Q: The target is protein glxC from Rhodobacterales: MQTYDLEANGLRGLNSALQELNGSSNKTAWEIVNPKGSHAIAVGLNSPVEVTVKGSTGYYCAGMNQQATVKVEGSVGPGVAENMMSGTVIVDGDASQYAGATGQGGLLVIKGNASSRCGISMKGIDIVVHGNIGHMCAFMGQAGNLVVLGDAGDALGDSCYEARFFVRGSVKSLGADCIEKEMRPEHIEILKDLLARAGADAKPEEFKRYGSARQLYNFDVDNAQAY

The starting minibinder is: MKEIYLEIVENFDSPTMAVLAAGGFLQWIAEFFLITGRTSSPRGQRQHDELLDLKDRLNEAARNGTDAEMYALLDQAAALLEDIDQ

The two are predicted to dock like this:
């Protein structure tokens, strides 16, 4: 375990040290203390390093994650895990706006609530929110899965394509071109896997699925190449 | 927007990674313009067009650009975001 005091040693030094691991299989886990809401913590990580942030963060925490596991013991500001390509980001608290925006792959788990615009323009990321999501989530979602154990606000999935939305709670309203859809066996398997990986205590049968009203003919159900 | 942008892009050692992050950020802002209806004014529409154009140029530079080209585009993105902040 390598401990880094962000307040004492600075953000630039942290991110540079983590980025210099660059595909290394370094076995040292990192613990970041005193984050104090700083922006851009743990960005651009390109190795399978494990990073634990011991407190709340500002904007863009774990943005552009390529391979790392980032755990935040706190809440995060806007844009957590933005443009993630692969890896895992776990937030113990709440996430602000734009959680997982433009994500291409990987898994984002939010144990609290996510705010508005969670998963906008998602392009293959999987997002699991244990709590509620806000307004306009998954706007223009092209691919990937958004799983919500709580309630969703207005305009869920507006202008969506092949992204899938699974909501256990209520949905205040659906966005343009987004409708409730049949839960098929492949969706049950996807949901089962994501709930297990997210440590979520829920069963696939408790969810409804939502997605594009369009006739999108794709015989490969995991059309991850759609970006 | 500019202040947050700078803090993000300045935290990458690689200019290639910085321009990819910048492109994502500009795309995010452009989508926000659509959601909030800012494109209903001529200024908002022009800024939205500039965001998409610069996003595309940033992504192209990540693939084929020199370091100098990448740094120039990062500066152009900062200038656009300053204009948007006004």
């Amino acid at each position: 375990m390598q401990t880094y005091d962000l307040e004492a040693n600075g953000l630039r030094g942290l991110n540079s040290a983590l980025q210099e691991l660059n595909g290394s299989s370094n076995k040292t886990a990192w613990e970041i203390v005193n984050p104090k809401g700083s922006h851009a913590i743990a960005v651009g990580l390109n190795s399978p390093v494990e990073v634990t942030v011991k407190g709340s963060t500002g904007y863009y925490c774990a943005g552009m994650n390529q391979q790392a596991t980032v755990k935040v013991e706190g809440s995060v500001g806007p844009g957590v895990a933005e443009n993630m390509m692969s890896g895992t980001v776990i937030v113990d608290g709440d996430a602000s706006q734009y959680a997982g925006a433009t994500g291409q792959g990987g898994l984002l788990v939010i144990k609290g609530n996510a705010s508005s615009r969670c998963g906008i323009s998602m392009k293959g990321i999987d997002i699991v929110v244990h709590g509620n999501i806000g307004h306009m989530c998954a706007f223009m979602g092209q691919a990937g899965n958004l799983v919500v154990l709580g309630d969703a606000g207005d305009a869920l999935g507006d202008s969506c394509y092949e992204a899938r939305f699974f909501v256990r709670g209520s949905v205040k309203s659906l966005g343009a071109d987004c409708i409730e859809k049949e839960m098929r066996p492949e969706h049950i398997e996807i949901l089962k896997d994501l709930l297990a990986r997210a440590g979520a205590d829920a069963k696939p049968e408790e969810f409804k699925r939502y997605g594009s009203a369009r006739q999108l003919y794709n015989f490969d159900v995991d059309n991850a190449q759609a970006y | 927007m500019k202040e947050i942008y700078l803090e993000i892009v300045e935290n990458f050692d690689s200019p290639t990674m910085a321009v990819l992050a910048a492109g994502g950020f500009l795309q995010w802002i452009a989508e926000f313009f659509l959601i909030t209806g800012r494109t209903s004014s001529p200024r908002g529409q022009r800024q939205h067009d500039e965001l998409l154009d610069l996003k595309d140029r940033l992504n192209e530079a990540a693939r084929n650009g020199t370091d100098a080209e990448m740094y120039a585009l990062l500066d152009q993105a900062a200038a656009l975001l300053e204009d948007i902040d006004q």

All structures and effects on binding here are computational predictions, not measurements.

What happens when the binder takes E10D, L20P and F32L?

A: Predicted binding is reduced, so the starting design stays. Originally, the binder's Glu10 makes a backbone hydrogen bond with target Arg12, Leu20 rests against target Met64, and Phe32 lies against target Tyr98 and Arg117. The mutant cannot be placed reliably, so its contacts are unknown. Proline may disrupt the binder's second helix, but its effect is not isolated.

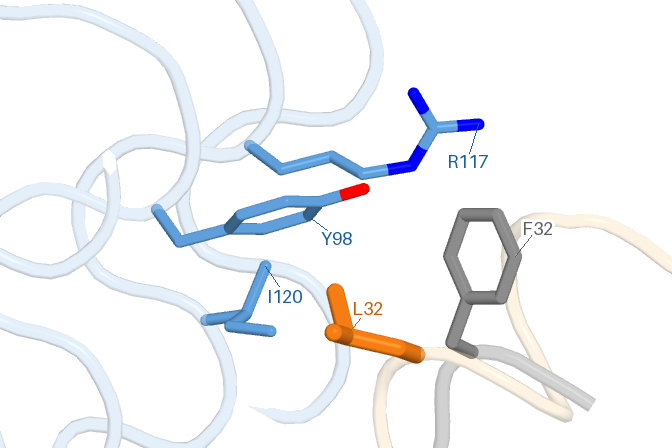
F32L is shown near target Tyr98, Arg117 and Ile120, with the old side chain gray, the new one orange and target residues blue. Only one of the repeated predictions is pictured each time, with dashes for its possible hydrogen bonds; a bond that most other predictions lack is treated as absent in the text.

Q: What about N11Q with F32D?

A: The modelled interaction gets much stronger, making this the best design so far. In the binder's first helix, Gln11 keeps asparagine's hydrogen bonds to target Asn15 and Gln19 and now reaches target Val43. In the second, Asp32 still touches target Tyr98 and Arg117, but adds a hydrogen bond to the tyrosine and a salt bridge to the arginine. Matching that positive charge plausibly helps, though either substitution could carry the gain.

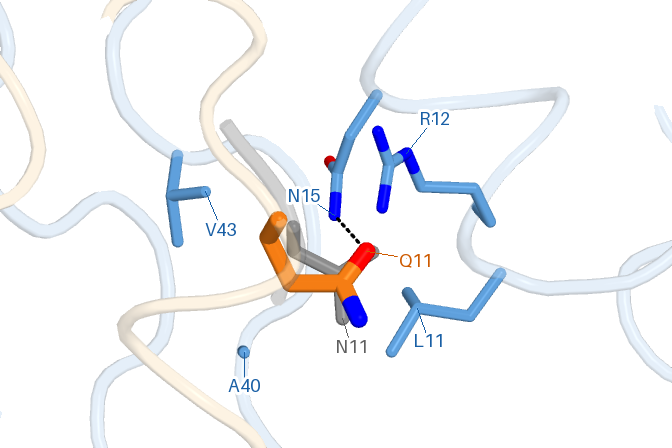
N11Q is shown with target Leu11, Asn15 and Val43.

Q: Building on that design, how do F25V, Q27L and D32S fare?

A: This mutant underperforms in silico and is set aside. The binder's Val25 loses the backbone hydrogen bond that Phe25 makes with target Glu82. Leu27 still touches target Thr102 but cannot make glutamine's hydrogen bonds to target Ser121 and Lys123. Ser32 only grazes target Tyr98 and Arg117, with no salt bridge. Stripping polar contacts from this helix is the likely cost.

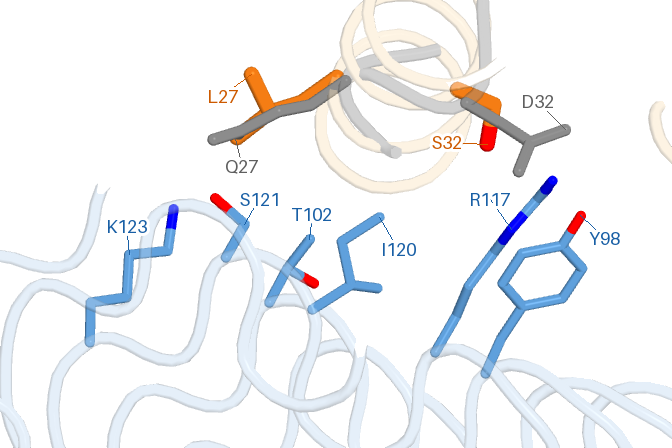
Q27L and D32S are shown with target Tyr98, Thr102, Arg117, Ser121 and Lys123.

Q: And E10F together with F12Y?

A: The pair is expected to reduce affinity and is not kept. The binder's Phe10 retains the backbone hydrogen bond with target Arg12. Tyr12, in the loop after the first helix, sits against target Val43, Gly44 and Met64 just as phenylalanine does. The contacts do not explain the decline.

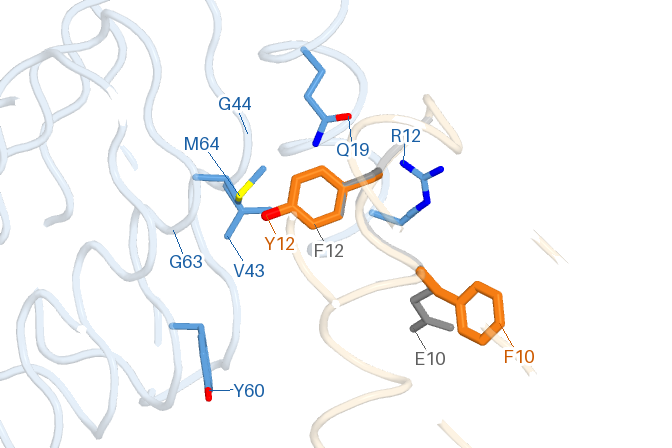
F12Y and E10F are shown with target Arg12, Val43, Gly44 and Met64.

Q: What do F12K, Q27W and I35Y do?

A: The calculation strongly disfavors them, so they are dropped. No dependable pose emerges, leaving only the old contacts to reason from. Lysine brings a charge to where the binder's Phe12 meets target Val43 and Met64. Tryptophan replaces Gln27, a hydrogen-bonding partner of target Ser121 and Lys123. Tyrosine adds bulk where Ile35 fits against target Arg117, Met136 and Phe139. Any of these could be responsible.

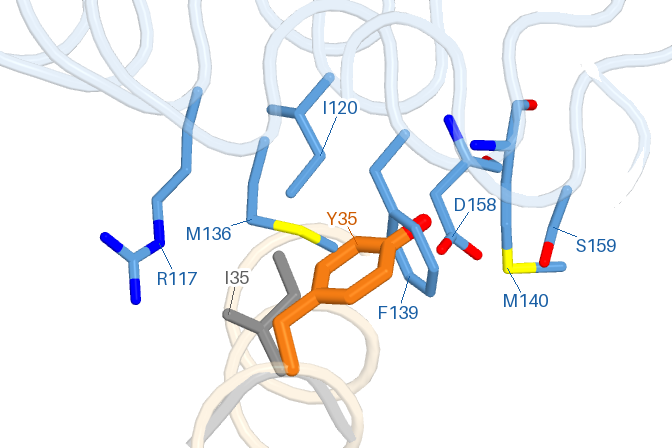
I35Y is laid onto the earlier design's pose, near target Arg117, Met136 and Phe139.

Q: How does Q11M with A21M compare?

A: Predicted binding is sharply reduced, and neither is carried forward. The binder's Met11 still touches target Leu11 but gives up glutamine's hydrogen bond to target Asn15 and its contact with target Val43. Met21 reaches target Tyr60 as well as Met64, which alanine already touches. Elsewhere, binder Met17 loses target Gln66, and binder Phe25 loses its bond to target Glu82. The missing amide, crowding at position 21, or both may be at fault.

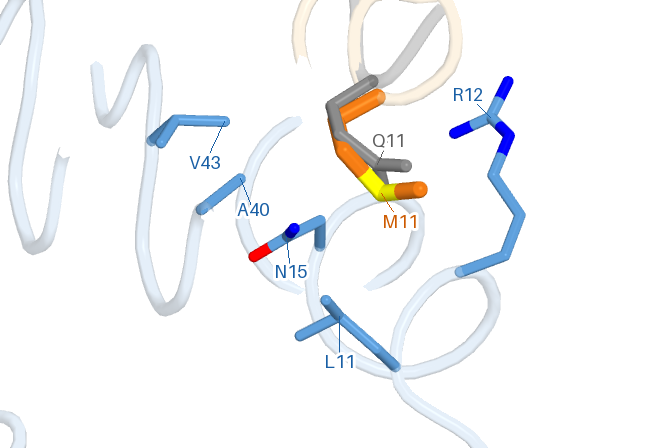
Q11M is shown with target Leu11, Arg12, Asn15 and Val43.

Q: What comes of D13G, M17S and E31D?

A: The modelled interaction gets weaker, so the best design so far stands. In the binder's loop, Gly13 forfeits aspartate's salt bridge to target Arg12 and hydrogen bonds to target Ser16 and Gln19. Ser17 hardly reaches target Met64, whereas methionine lies against both it and target Gln66. Asp31 keeps glutamate's hydrogen bond to target Ser121, but binder Gln27 loses its bonds to target Ser121 and Lys123. The shorter side chains seem to give up too much contact.

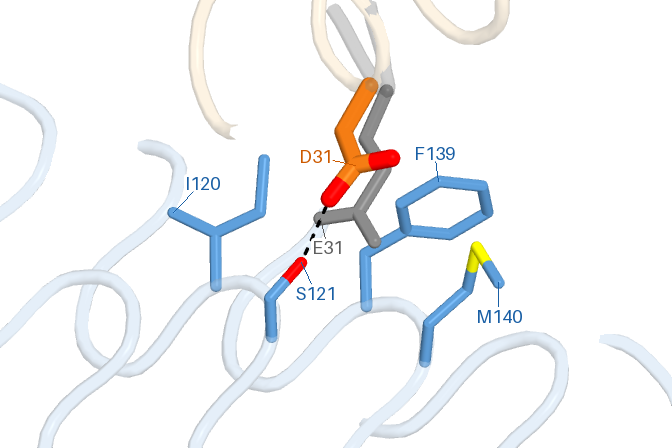
E31D is shown with target Ile120, Ser121, Phe139 and Met140.

Q: What about F12N and D13S?

A: They are expected to reduce affinity greatly and are discarded. The mutant's position on the target is too uncertain to assign contacts. The binder's loop loses both the ring that covers target Val43, Gly44 and Met64 and the charge that pairs with target Arg12, which may leave it poorly anchored.

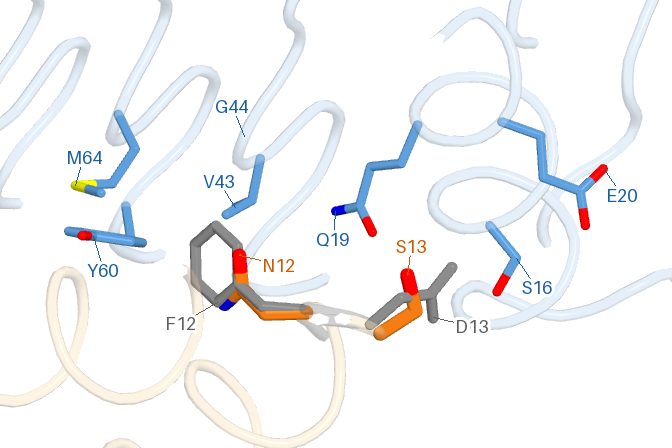
F12N and D13S are shown with target Ser16, Gln19, Val43 and Met64.

Q: How does the mutant with D13N, Q27E and E31A do?

A: Predicted binding is improved, and it becomes the best design so far. The binder's Asn13 trades the salt bridge with target Arg12 for a hydrogen bond, keeps bonds to target Ser16 and Gln19, and removes a negative charge from beside target Glu20. Glu27 replaces glutamine's hydrogen bonds with a salt bridge to target Lys123. Ala31 loses the bond to target Ser121 but nestles against target Ile120 and Phe139. Better placement of charge is a reasonable inference, though the individual contributions are unknown.

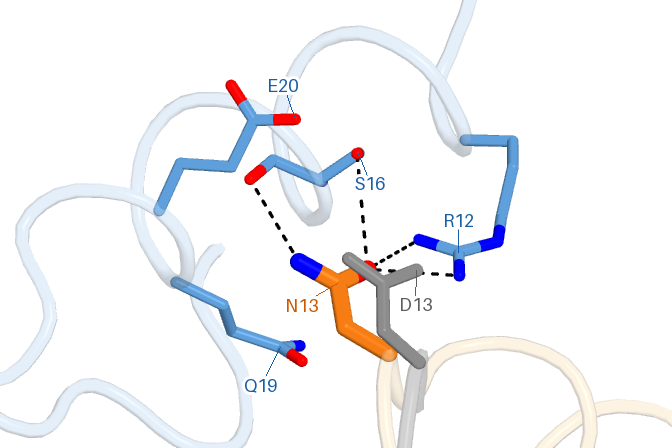
D13N is shown with target Arg12, Ser16, Gln19 and Glu20.

Q: With those in place, what do Q11T, D32G and L34F do?

A: This mutant underperforms badly in silico and is dropped. The binder's Thr11 keeps the hydrogen bond to target Asn15 but loses glutamine's contacts with target Leu11 and Arg12. Gly32 has neither aspartate's salt bridge to target Arg117 nor its hydrogen bond to target Tyr98, and glycine tends to loosen helices. Phe34 touches target Phe139 as leucine does, so positions 11 and 32 are the likelier causes.

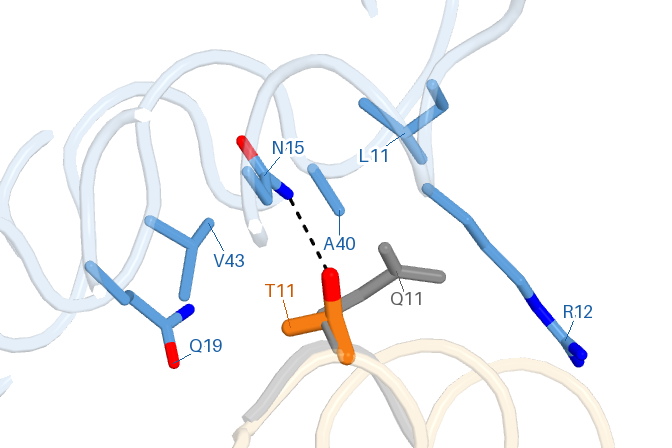
Q11T is shown with target Leu11, Arg12, Asn15, Gln19 and Val43.

Q: And E10R with F25Y?

A: Predicted binding is essentially unchanged, and the pair is not adopted. Binder position 10 bonds with target Arg12 through the backbone before and after, which may be why reversing its charge is tolerated, although the earlier mutant containing Phe10 cautions against assuming anything fits. Binder Tyr25, like Phe25 in this design, only brushes target Glu82.

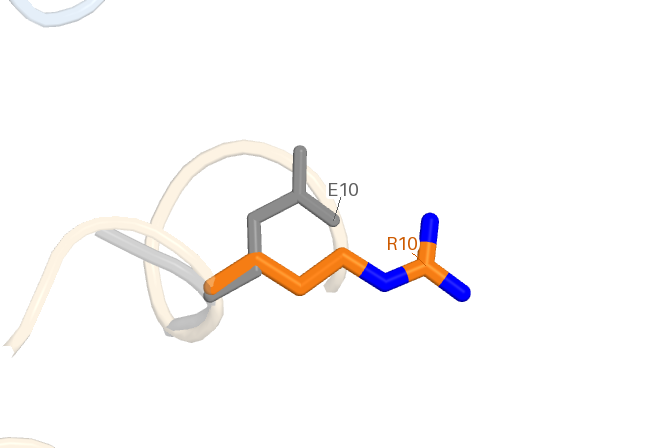
E10R is shown with no target residue close enough to be drawn.

Q: What is the result of Q11Y, F12I and M17L?

A: The modelled interaction gets much weaker, so none is kept. The binder's Tyr11 touches target Leu11 and Arg12 but makes none of glutamine's hydrogen bonds. Ile12 holds on to target Val43 while losing target Arg12, Gly44 and Met64. Leu17 only skims target Met64 and Gln66, where methionine sits closely. A new salt bridge from binder Glu10 to target Arg12 apparently cannot offset the poorer fit around the loop.

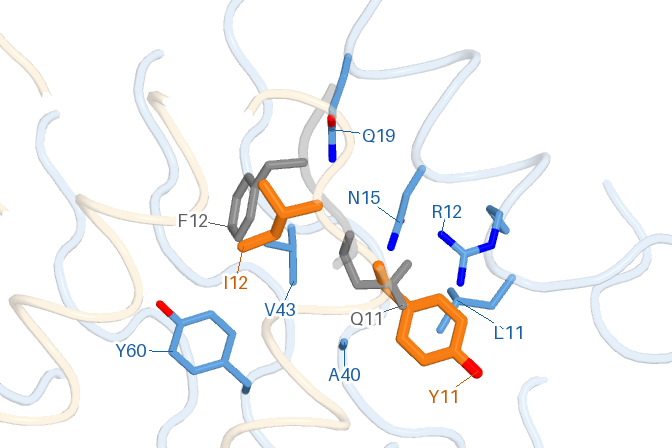
Q11Y and F12I are shown with target Leu11, Arg12, Asn15, Gln19 and Val43.

Q: How about F12Y paired with L34M?

A: The calculation has no clear preference, so the best design so far remains. The binder's Tyr12 preserves phenylalanine's contacts and adds a hydrogen bond to target Tyr60. Met34 touches target Met140 in addition to Phe139, while binder Ile8 loses contact with target Tyr59. Tyrosine looks acceptable here, which points toward E10F in the earlier pairing, although the surrounding design differs.

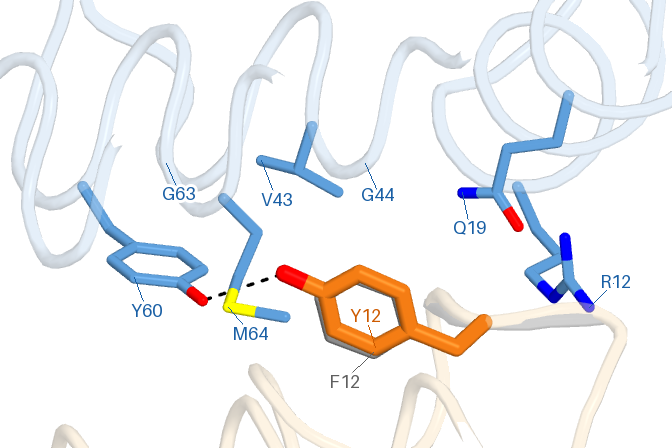
F12Y is shown with target Arg12, Val43, Gly44, Tyr60 and Met64.

Q: What does E27L do alone?

A: It is expected to reduce affinity, so the binder keeps Glu27. Leucine still lies against target Thr102 and also reaches target Tyr227, but the salt bridge to target Lys123 is gone. As this is the only substitution, it suggests that the charge pair is worth more here than added nonpolar contact.

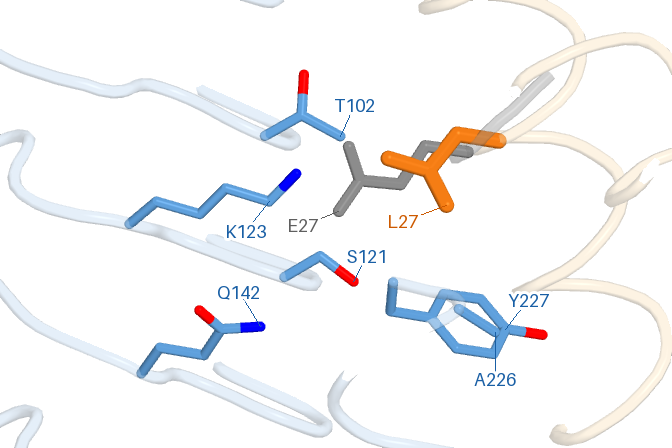
E27L is shown with target Thr102, Lys123 and Tyr227.

Q: What happens with N13S, A21Y and K55L?

A: The calculation disfavors this mutant, and it is set aside. The binder's Ser13 bonds to target Gln19 but lacks asparagine's hydrogen bonds to target Arg12 and Ser16. Tyr21 adds target Tyr60 to alanine's contact with target Met64, while binder Glu7 and Ile8 lose their contacts with target Tyr59. Position 55, in the binder's third helix, has no stable contact either way. A thinner hydrogen-bond network or bulk at position 21 could explain the result.

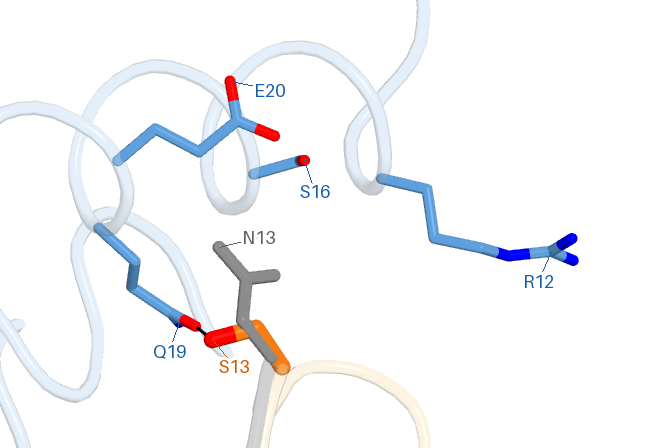
N13S is shown with target Arg12, Ser16, Gln19 and Glu20.

Q: How does W28R fare?

A: It outperforms the best design so far in silico and is carried forward. In the binder's second helix, Trp28 lies against target Gly79, Glu82, Tyr98 and Ala101. Arginine keeps all but the glycine contact, reaches target Ile120 and forms a salt bridge with target Glu82. Its long side chain probably stands in for much of the ring's surface while supplying a charge that complements the glutamate.

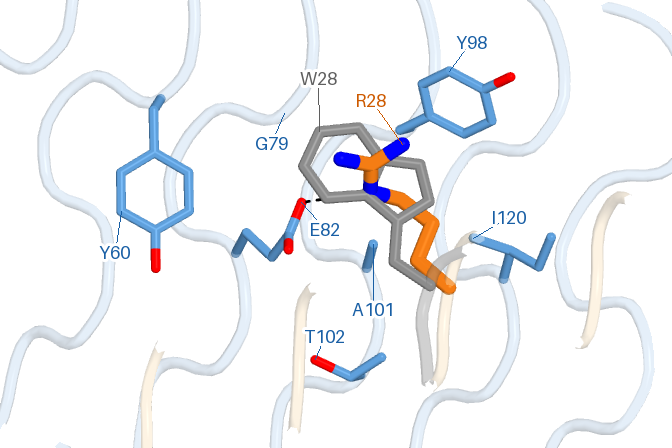
W28R is shown with target Gly79, Glu82, Tyr98, Ala101 and Ile120.

Q: On that design, what does L34M do by itself?

A: Predicted binding stays about the same, so the binder retains Leu34. Methionine again adds target Met140 to leucine's contact with target Phe139, without evident benefit. Either hydrophobic side chain seems adequate.

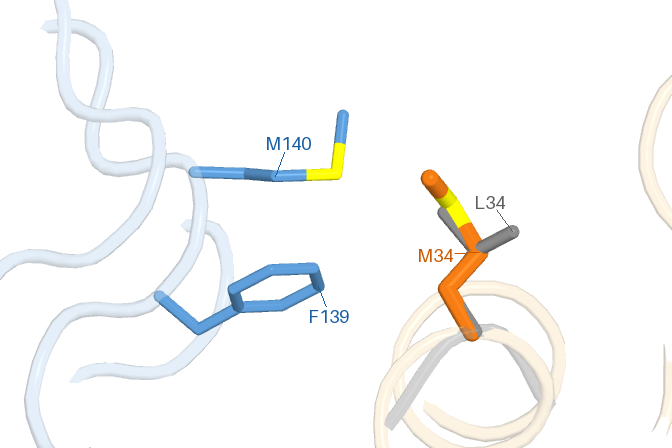
L34M is shown with target Phe139 and Met140.

Q: Which design is best overall?

A: It is the one carrying N11Q, D13N, Q27E, W28R, E31A and F32D. Its interface is modelled with confidence, and its predicted binding is much improved over the start.

Its sequence is: MKEIYLEIVEQFNSPTMAVLAAGGFLERIAADFLITGRTSSPRGQRQHDELLDLKDRLNEAARNGTDAEMYALLDQAAALLEDIDQ

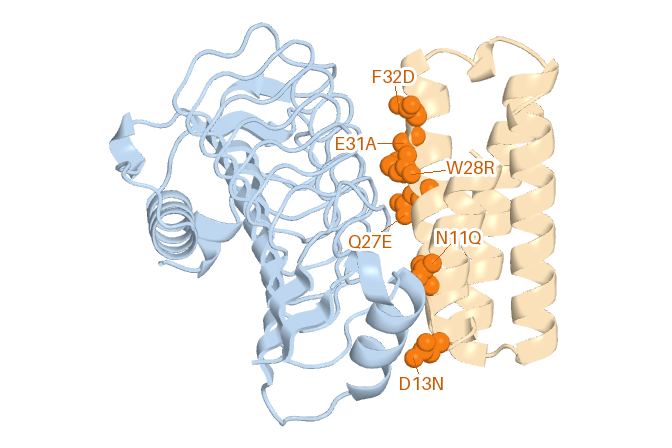
The whole final complex is shown with the target pale blue, the binder pale orange and the side chains that differ from the start as orange spheres.

Q: What does this target want from a binder?

A: The predictions favor complementary charges along the binder's second helix: Glu27 for target Lys123, Arg28 for target Glu82, and Asp32 for target Arg117, with a hydrogen bond to target Tyr98. Single substitutions support the choices at 27 and 28, whereas the case for Asp32 rests on combined changes. Beside these, the binder's nonpolar Ala31, Leu34 and Ile35 cover the patch around target Phe139, with methionine also acceptable at 34.

Around the loop, the predictions favor neutral amides flanking an aromatic ring. The binder's Gln11 bonds to target Asn15 while reaching target Leu11 and Val43, and its Asn13 bonds to target Arg12, Ser16 and Gln19 without placing a like charge near target Glu20. Phenylalanine or tyrosine at binder position 12 covers target Val43, Gly44 and Met64, and the binder's Met17, Leu20 and Ala21 gather around that same methionine.

The calculation disfavors leucine at binder position 27. It also disfavors mutants that lose the ring at 12 or the acid at 32, replace Gln11 or Met17, shrink residue 13, enlarge Ala21 or put proline at 20, though each of those warnings comes from substitutions made in combination.